# Side-chain replacements in a nanobody directed at a wall-associated receptor kinase domain

The target was a wall-associated receptor kinase galacturonan-binding domain-containing protein from Pentapetalae.

Target sequence: MGGIPVHTVLIANTCVNGCVISNIHVACGKFSSVLLIDPTKFKRLEYNDCLVNGGRPLANGAVISFKYVNSFRYDLSVSKVVCD

Starting nanobody, numbered sequentially along the chain: QVQLVESGGGLVQPGGSLRLSCAASGFTISDYNMGWYRQAPGKQRELVARFYKDGRTKYADSVKGRFTISGDNAKNTVYLQMNSLKPEDTAVYYCNANTGRYVSIDGDYFYWGQGTQVTVSS

Structure prediction before any mutation:
Amino acid sequence: MGGIPVHTVLIANTCVNGCVISNIHVACGKFSSVLLIDPTKFKRLEYNDCLVNGGRPLANGAVISFKYVNSFRYDLSVSKVVCD
Amino acid sequence: QVQLVESGGGLVQPGGSLRLSCAASGFTISDYNMGWYRQAPGKQRELVARFYKDGRTKYADSVKGRFTISGDNAKNTVYLQMNSLKPEDTAVYYCNANTGRYVSIDGDYFYWGQGTQVTVSS
């Protein structure tokens, strides 16, 4: 993207007891991307709080992927989940 | 440095068999939940089989009875035996290692191989 790196992020439900997970939040710092990410997959709510899948359930074994464009590579970590 | 290397993919006719291997380095497979995923063109990556560190296995409904996941701790290698292959099984197959966290993101005890192509066609 004009010399700015593209990063691929893969997020998966790896829960060992077969649960469905929802309300997934990620600690994302001051996350930004030159090109918009589909907000139904990943969006920043506020500083250091990003929402995955719109908070909707992610089935056991399902994988969500998206790409972001930034010279900085963010160290993303899960901050909140609900296991049902 | 963690690495997963898949091998054993190829072209096979419907009804045929293949055995995929995933050689792990930089960690011990018995400390992780291991798995095989697959991704067909234009589709999302999907779980095929899991091999939990406690020895339990789990399979996608579409492969039950045809595919078997197993591990060989001495060789630090996980296998996927694929029998009765169908054209629908055509995909790139990826080995995965995780520690059973609900959600993981790249490089945080959640690792992928580069993939091996399986093509089932007459």

All structures and outcomes below were computed, and none has been confirmed by experiment.

## 1. R101→T

Binder R101, in CDR3, hydrogen-bonded through its backbone to target T14. With threonine there, predicted affinity worsened relative to the parent sequence (the best design so far, here the starting one), and the mutant was discarded. It could not be placed reliably on the target. Threonine retains the backbone groups, so the original contact did not explain the loss.

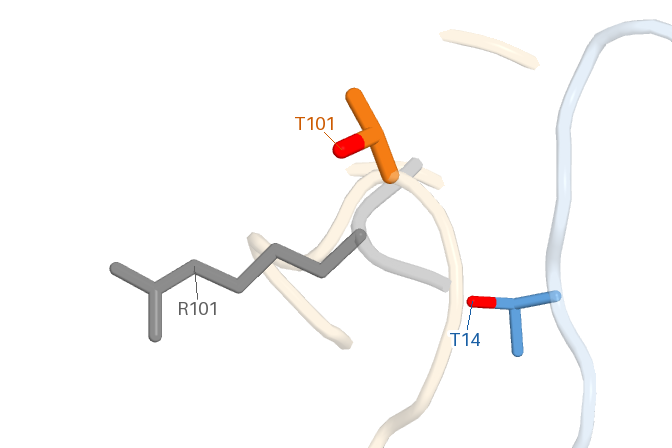
R101→T beside target T14, with the old side chain in gray, the new one in orange and target residues in blue. In every panel, a dashed line is a polar contact in that particular model; the description keeps to bonds found in a majority of the models.

## 2. D106→Y

Binder D106, also in CDR3, only grazed target L10. The replacement gave a worse predicted binder and was dropped. Its position on the target was uncertain, but a large aromatic ring may have been difficult to accommodate beside the strand carrying L10.

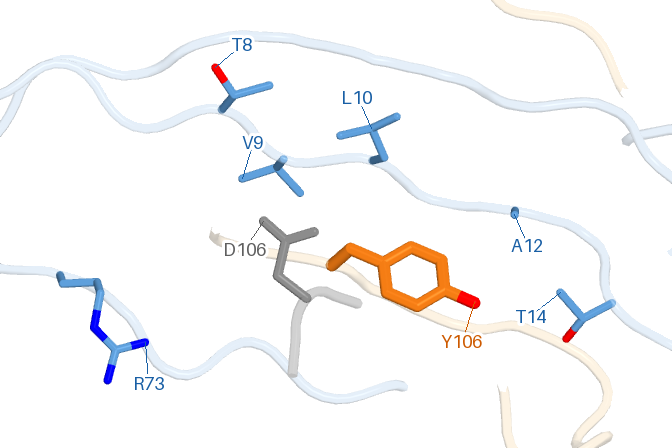
D106→Y with target T8, V9, L10, A12, T14 and R73.

## 3. Y102→R/V103→I

In CDR3, Y102 paired its backbone with that of target T14 and lay against C15, C19, I21, V81 and C83, while V103 nestled among target I21, I24, V78 and V81. The double mutant was predicted to grip less tightly and was not retained. No dependable complex emerged. Either a charge on this nonpolar surface or crowding by isoleucine could have been responsible.

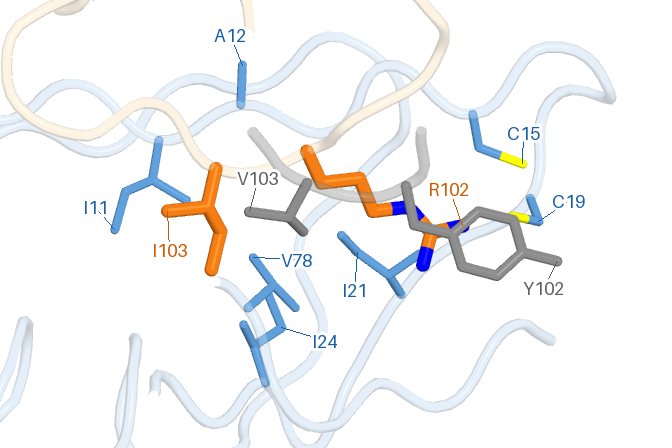
Y102→R/V103→I overlaid on the parent pose, with target I11, A12, C15, C19, I21, I24 and V78.

## 4. F110→Y

The ring of CDR3 residue F110 rested on target A12 and T14. Tyrosine was predicted to reduce affinity, so phenylalanine stayed. The binding mode was unresolved, although the added hydroxyl may have lacked room or a hydrogen-bonding partner.

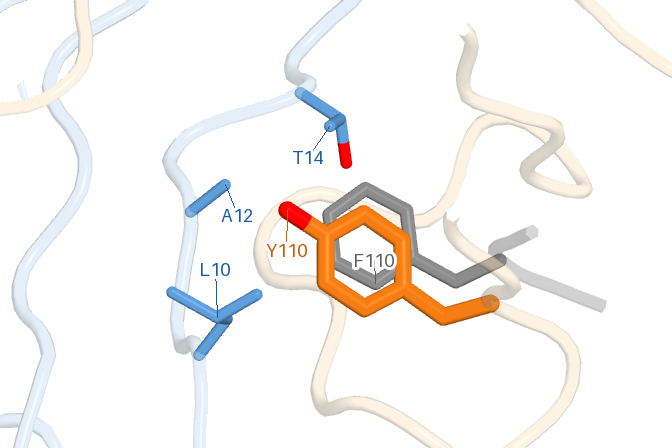
F110→Y with target L10, A12 and T14.

## 5. R50→K

Binder R50, in CDR2, lay against target T14 and hydrogen-bonded to N60 and to the backbone of N13 and C15. Predicted affinity fell with lysine, and the parent sequence was kept. The mutant had no well-defined placement. Lysine preserves the charge, but its single amino group probably could not span the acceptors reached by arginine's broad guanidinium group.

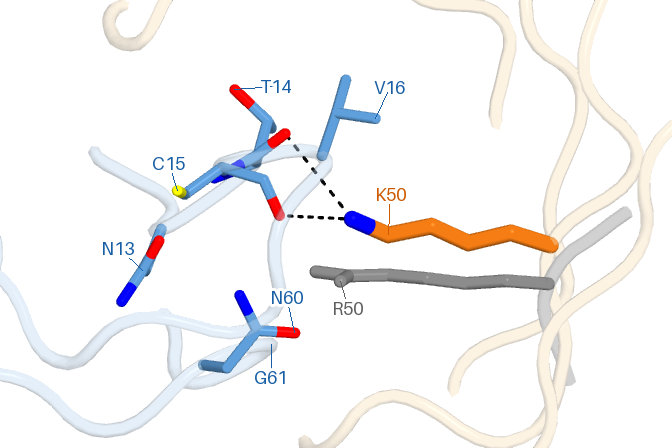
R50→K with target N13, T14, C15, V16, N60 and G61.

## 6. R101→K

This replacement kept the positive charge at binder position 101, whose backbone bonded to target T14. It yielded a poorer binder in the prediction and was set aside. The complex was too uncertain to interpret. Since both lysine and threonine fell short, arginine seemed to offer something beyond charge that the contacts did not reveal.

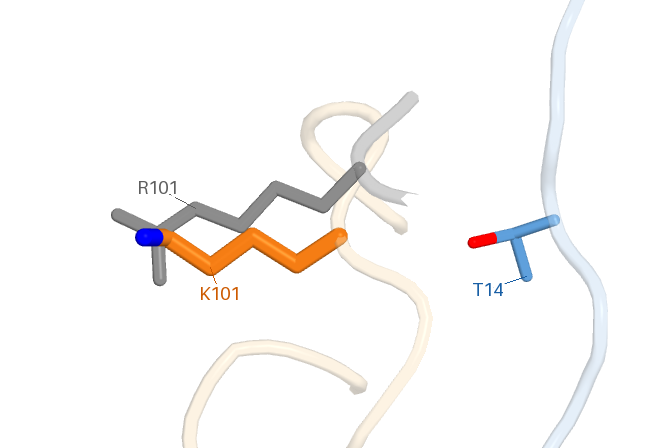
R101→K overlaid on the parent pose, beside target T14.

## 7. S104→V

CDR3 residue S104 made only glancing contact with target L10, I11 and A12. The valine form was expected to hold the target less tightly and was not carried forward. No trustworthy arrangement was found, so the cost of losing the hydroxyl could not be separated from that of adding a branched side chain.

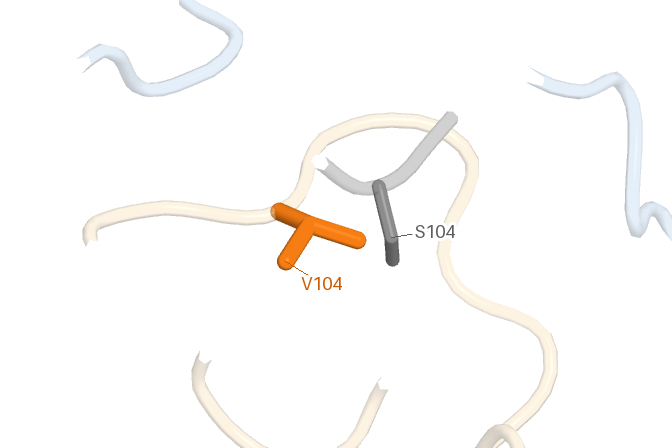
S104→V overlaid on the parent pose, with no target residue near enough to be drawn.

## 8. S104→L/F110→W

Two CDR3 side chains were enlarged together: S104, which skirted target L10, I11 and A12, and F110, which covered target A12 and T14. The pair was computed to lower affinity and was discarded. The mutant's placement was unreliable. Excess bulk was a plausible cause, but it could not be assigned to either position.

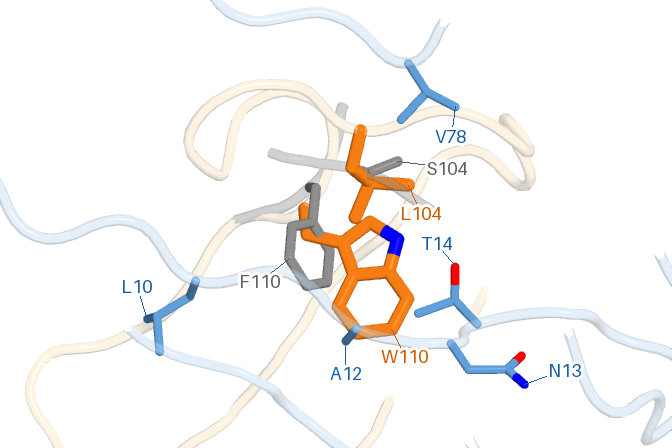
S104→L/F110→W overlaid on the parent pose, with target L10, A12, N13, T14 and V78.

## 9. I105→F

Binder I105, in CDR3, occupied a mostly hydrophobic patch formed by target I11, V26, L76, S77 and V78. Modelled affinity declined with phenylalanine, and isoleucine remained. Although the new contacts could not be established, a rigid, flat ring probably suited this patch less well than a branched aliphatic chain.

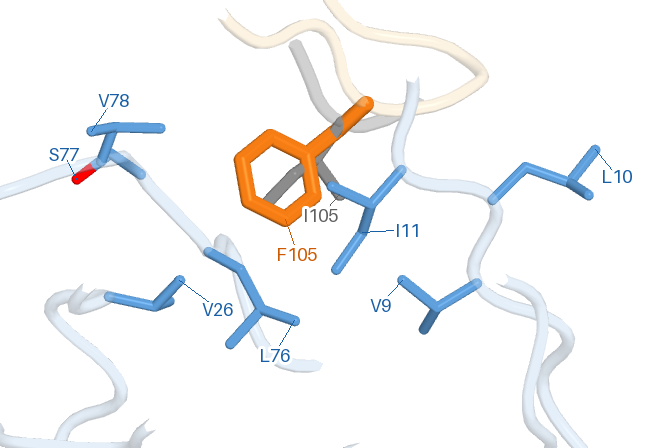
I105→F with target V9, L10, I11, V26, L76, S77 and V78.

## 10. F110→D

Here the binder ring lying over target A12 and T14 was exchanged for a short acidic side chain. The result was a weaker predicted binder, and the parent sequence stood. No reliable geometry was obtained. Aspartate presumably gave up nonpolar contact while bringing a charge close to the methyl groups of both target residues.

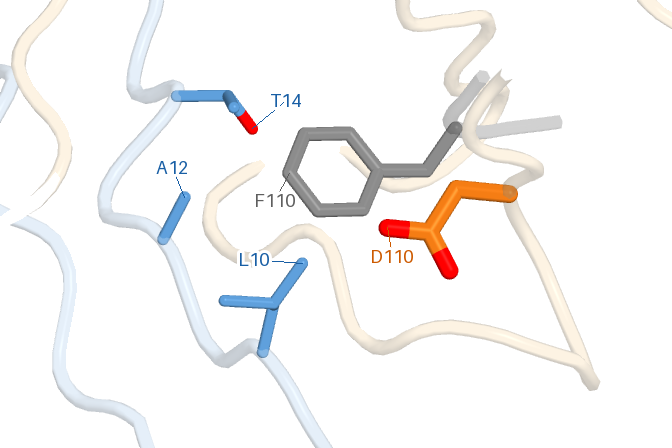
F110→D with target L10, A12 and T14.

## 11. R56→Y

Binder R56, in CDR2, only brushed target V16. The tyrosine form was predicted to grip far less tightly and was abandoned. It could not be positioned with any certainty, and so marginal an original contact did not account for so large a loss.

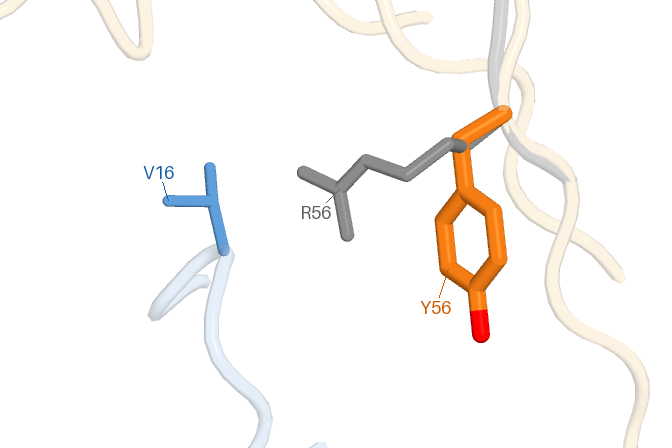
R56→Y overlaid on the parent pose, beside target V16.

## 12. Y52→F/D106→N

CDR2 residue Y52 leaned on target V16, while CDR3 residue D106 lay at the fringe of target L10. Together, the replacements were predicted to enhance affinity greatly, and the mutant became the parent sequence.

F52 kept the contact with V16. N106 settled against target V9 and L10, hydrogen-bonded to the backbone of T8 and L10, and paired its own backbone with L10. Binder R50 also exchanged its bond to the target N13 backbone for one to that of T14. Unlike aspartate, asparagine has a side chain that can donate hydrogen bonds to backbone carbonyls, which may have fastened CDR3 to this strand. Neither replacement was tested alone, however, so the gain belonged to the pair.

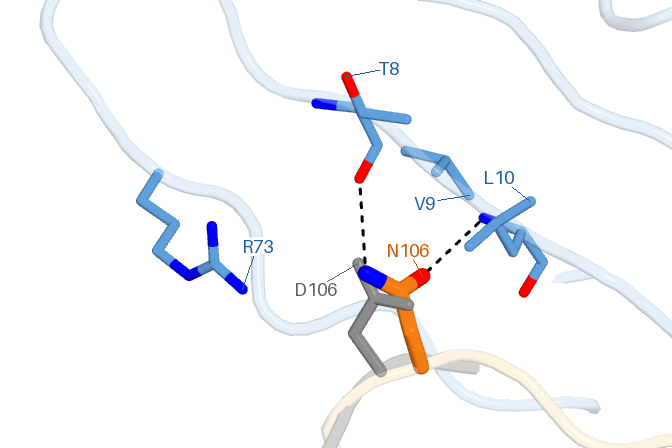
D106→N with target T8, V9, L10 and R73.

## 13. R50→K/N106→Y

In the new parent sequence, R50 bonded to target N60 and the backbone of T14 and C15, while N106 held the target strand from T8 to L10. Predicted affinity worsened sharply, and neither replacement was kept.

K50 retained only the bond to T14. Y106 still touched L10 and paired with its backbone, but lost asparagine's other bonds. Binder D108 gained contacts with target H7 and T8, whereas framework residues Y37, R45 and L47 lost theirs with target V63, L10 and G61, respectively. The binder may have shifted as its polar anchors weakened, although the share of each replacement was unknown.

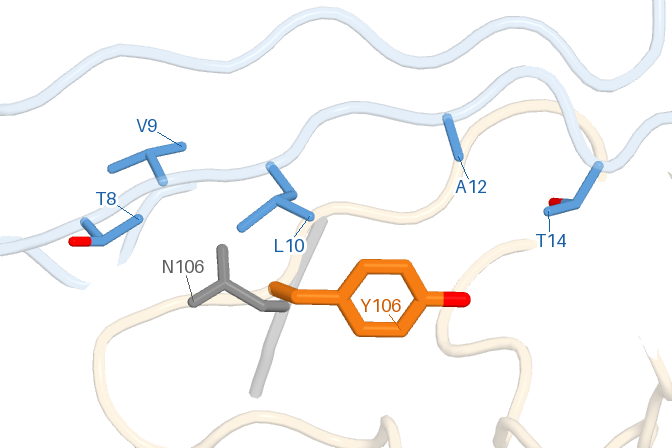
N106→Y with target T8, V9, L10, A12 and T14.

## 14. F110→W

Tryptophan was now introduced alone at binder position 110, where phenylalanine sat over target A12 and T14. This made a much worse predicted binder, which was discarded. No credible complex was modelled. Taken with the tyrosine and aspartate mutants, the result suggested a site suited to a nonpolar ring no larger than that of phenylalanine.

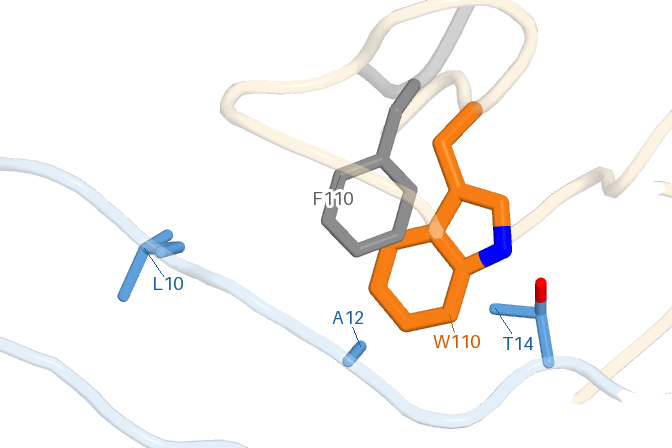
F110→W with target L10, A12 and T14.

## 15. Y102→N

Binder Y102 by now formed backbone hydrogen bonds with target T14 and C15, and its ring contacted C15, C19, I21, V81 and C83. The asparagine form was predicted to grip more tightly and became the parent sequence.

N102 preserved the backbone pairing but lay against only C15 and C83, while binder R56 gained a bond to the target V16 backbone. The ring was apparently dispensable. A smaller neutral residue may have let the neighbouring loops settle more favorably.

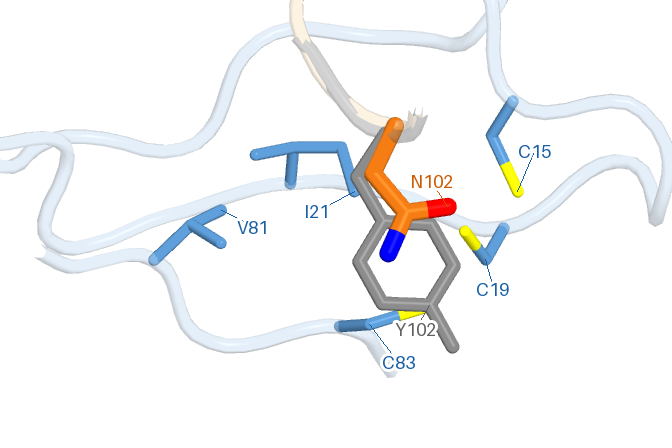
Y102→N with target C15, C19, I21, V81 and C83.

## 16. S104→N

In this parent sequence, S104 paired its backbone with target A12 and both touched and hydrogen-bonded to T14. Asparagine was computed to reduce affinity, so serine was retained. N104 kept the hydrogen bonds but no longer fitted snugly against T14, and binder R50 lost its bond to target N60. The larger side chain probably disturbed a close fit.

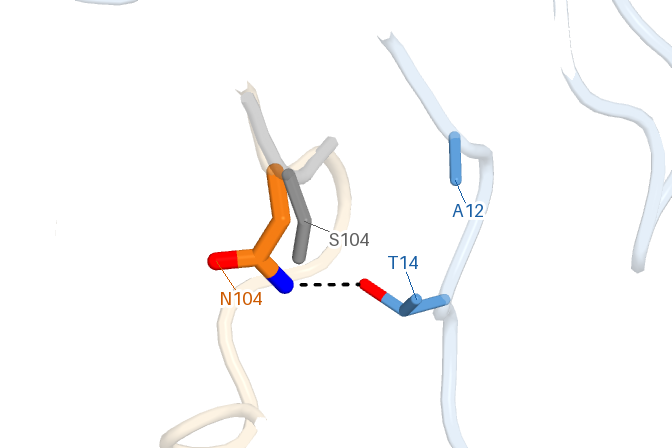
S104→N with target A12 and T14.

## 17. N98→Y/V103→F

Aromatic rings replaced two CDR3 residues: N98, which abutted target T14, and V103, which sat among target I21, I24, V78 and V81. Expected affinity dropped steeply, and the mutant was not carried forward. Y98 still met T14, but F103 reached only I21 and V78. The ring may have been too large to enter the hollow that valine filled, though Y98 could also have contributed.

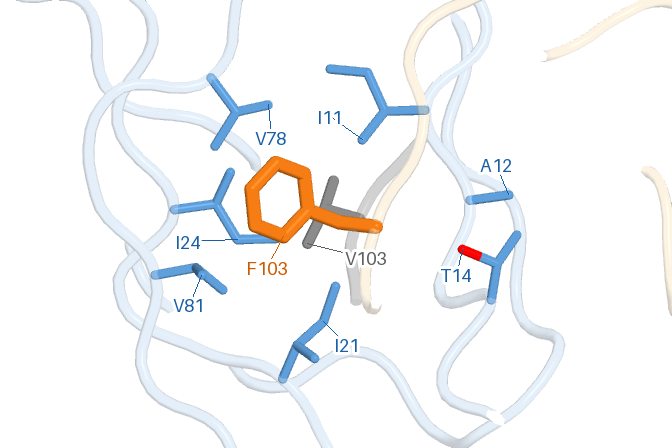
V103→F with target I11, A12, T14, I21, I24, V78 and V81.

## 18. F52→I

The ring of CDR2 residue F52 lay against target V16. Isoleucine gave a better predicted binder, which was adopted as the parent sequence.

I52 maintained that contact, and its neighbours adjusted. Binder R56 moved its hydrogen bond from the target V16 backbone to N17, binder K58 bonded to the V16 backbone, and framework L47 formed a backbone bond with target G61. A more compact hydrophobic side chain plausibly allowed this face of the nanobody to approach more closely.

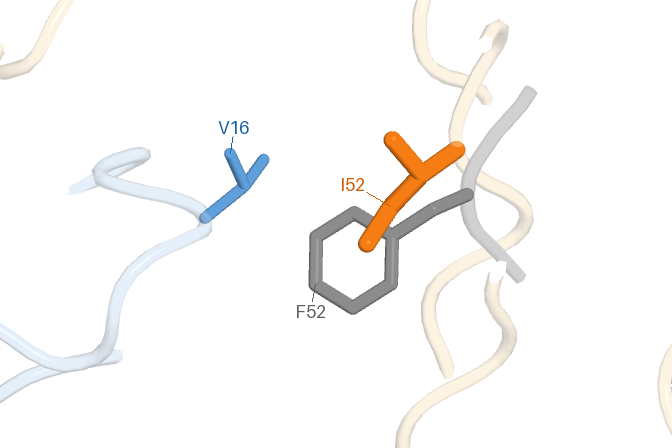
F52→I beside target V16.

## 19. S104→V

Valine was revisited at binder position 104, where serine now paired with the target A12 backbone and hydrogen-bonded to T14. This form was predicted to grip far less tightly, and serine was kept.

V104 retained the backbone pairing and still touched T14, but the hydrogen bond to T14 disappeared. Binder N106 and F110 gained contact with target L10, and N102 gained a backbone bond to target T14. However, N102 left target I21 and F110 left T14. Together with the asparagine mutant, this suggested that both serine's hydroxyl and its small size mattered.

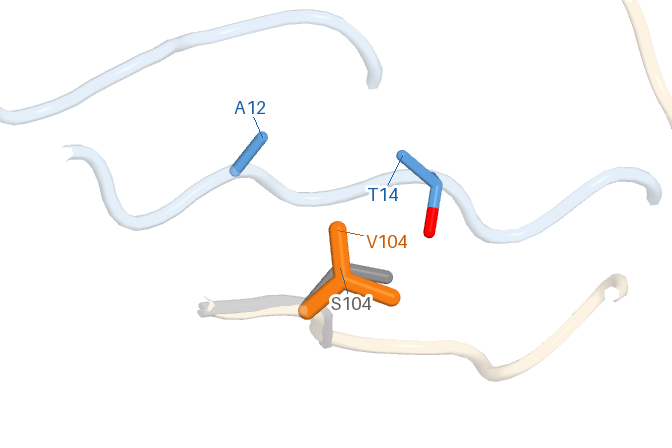
S104→V with target A12 and T14.

## The resulting design and the preferences of the target

The best design overall was mutant 18, carrying Y52→I/Y102→N/D106→N. It was predicted to bind far better than the starting nanobody, and its interface was modelled with confidence.

Final sequence: QVQLVESGGGLVQPGGSLRLSCAASGFTISDYNMGWYRQAPGKQRELVARFIKDGRTKYADSVKGRFTISGDNAKNTVYLQMNSLKPEDTAVYYCNANTGRNVSINGDYFYWGQGTQVTVSS

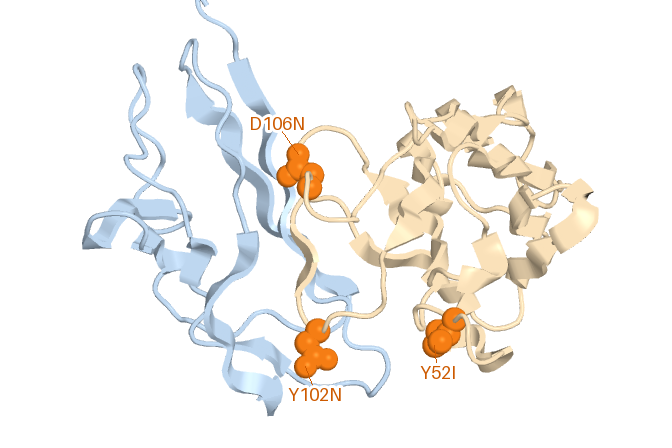
The whole final complex, with the target in pale blue, the binder in pale orange and side chains that differ from the start as orange spheres.

The predictions favored a CDR3 that followed the target backbone from T8 to C15, hydrogen-bonding through binder positions 101, 102, 104 and 106. Arginine was preferred at 101, serine at 104 and asparagine at 102 and 106, although N106 was introduced only alongside a second replacement. Compact aliphatic residues, V103 and I105, suited the hydrophobic surface around target I11, I21, I24, V26, L76, V78 and V81, while phenylalanine at 110 best covered target A12 and T14.

In CDR2, the predictions favored arginine at 50 to bridge target N60 and the backbone around T14, isoleucine at 52 against target V16, and arginine at 56 beside target N17. Framework contacts, including those of binder Y37, R45, L47 and W112 with target V63, G61 and L10, completed the interface but were not varied.

The replacements to avoid, on this computed evidence, were lysine for arginine at 50 or 101, larger side chains at 104, and polar or bulkier ones at 110. Every mutant that placed a ring at 56, 98, 103, 105 or 106 also fared worse, although those at 98 and 103 were tested only together. Overall, the modelled target favored backbone hydrogen bonding and closely fitting side chains over added bulk.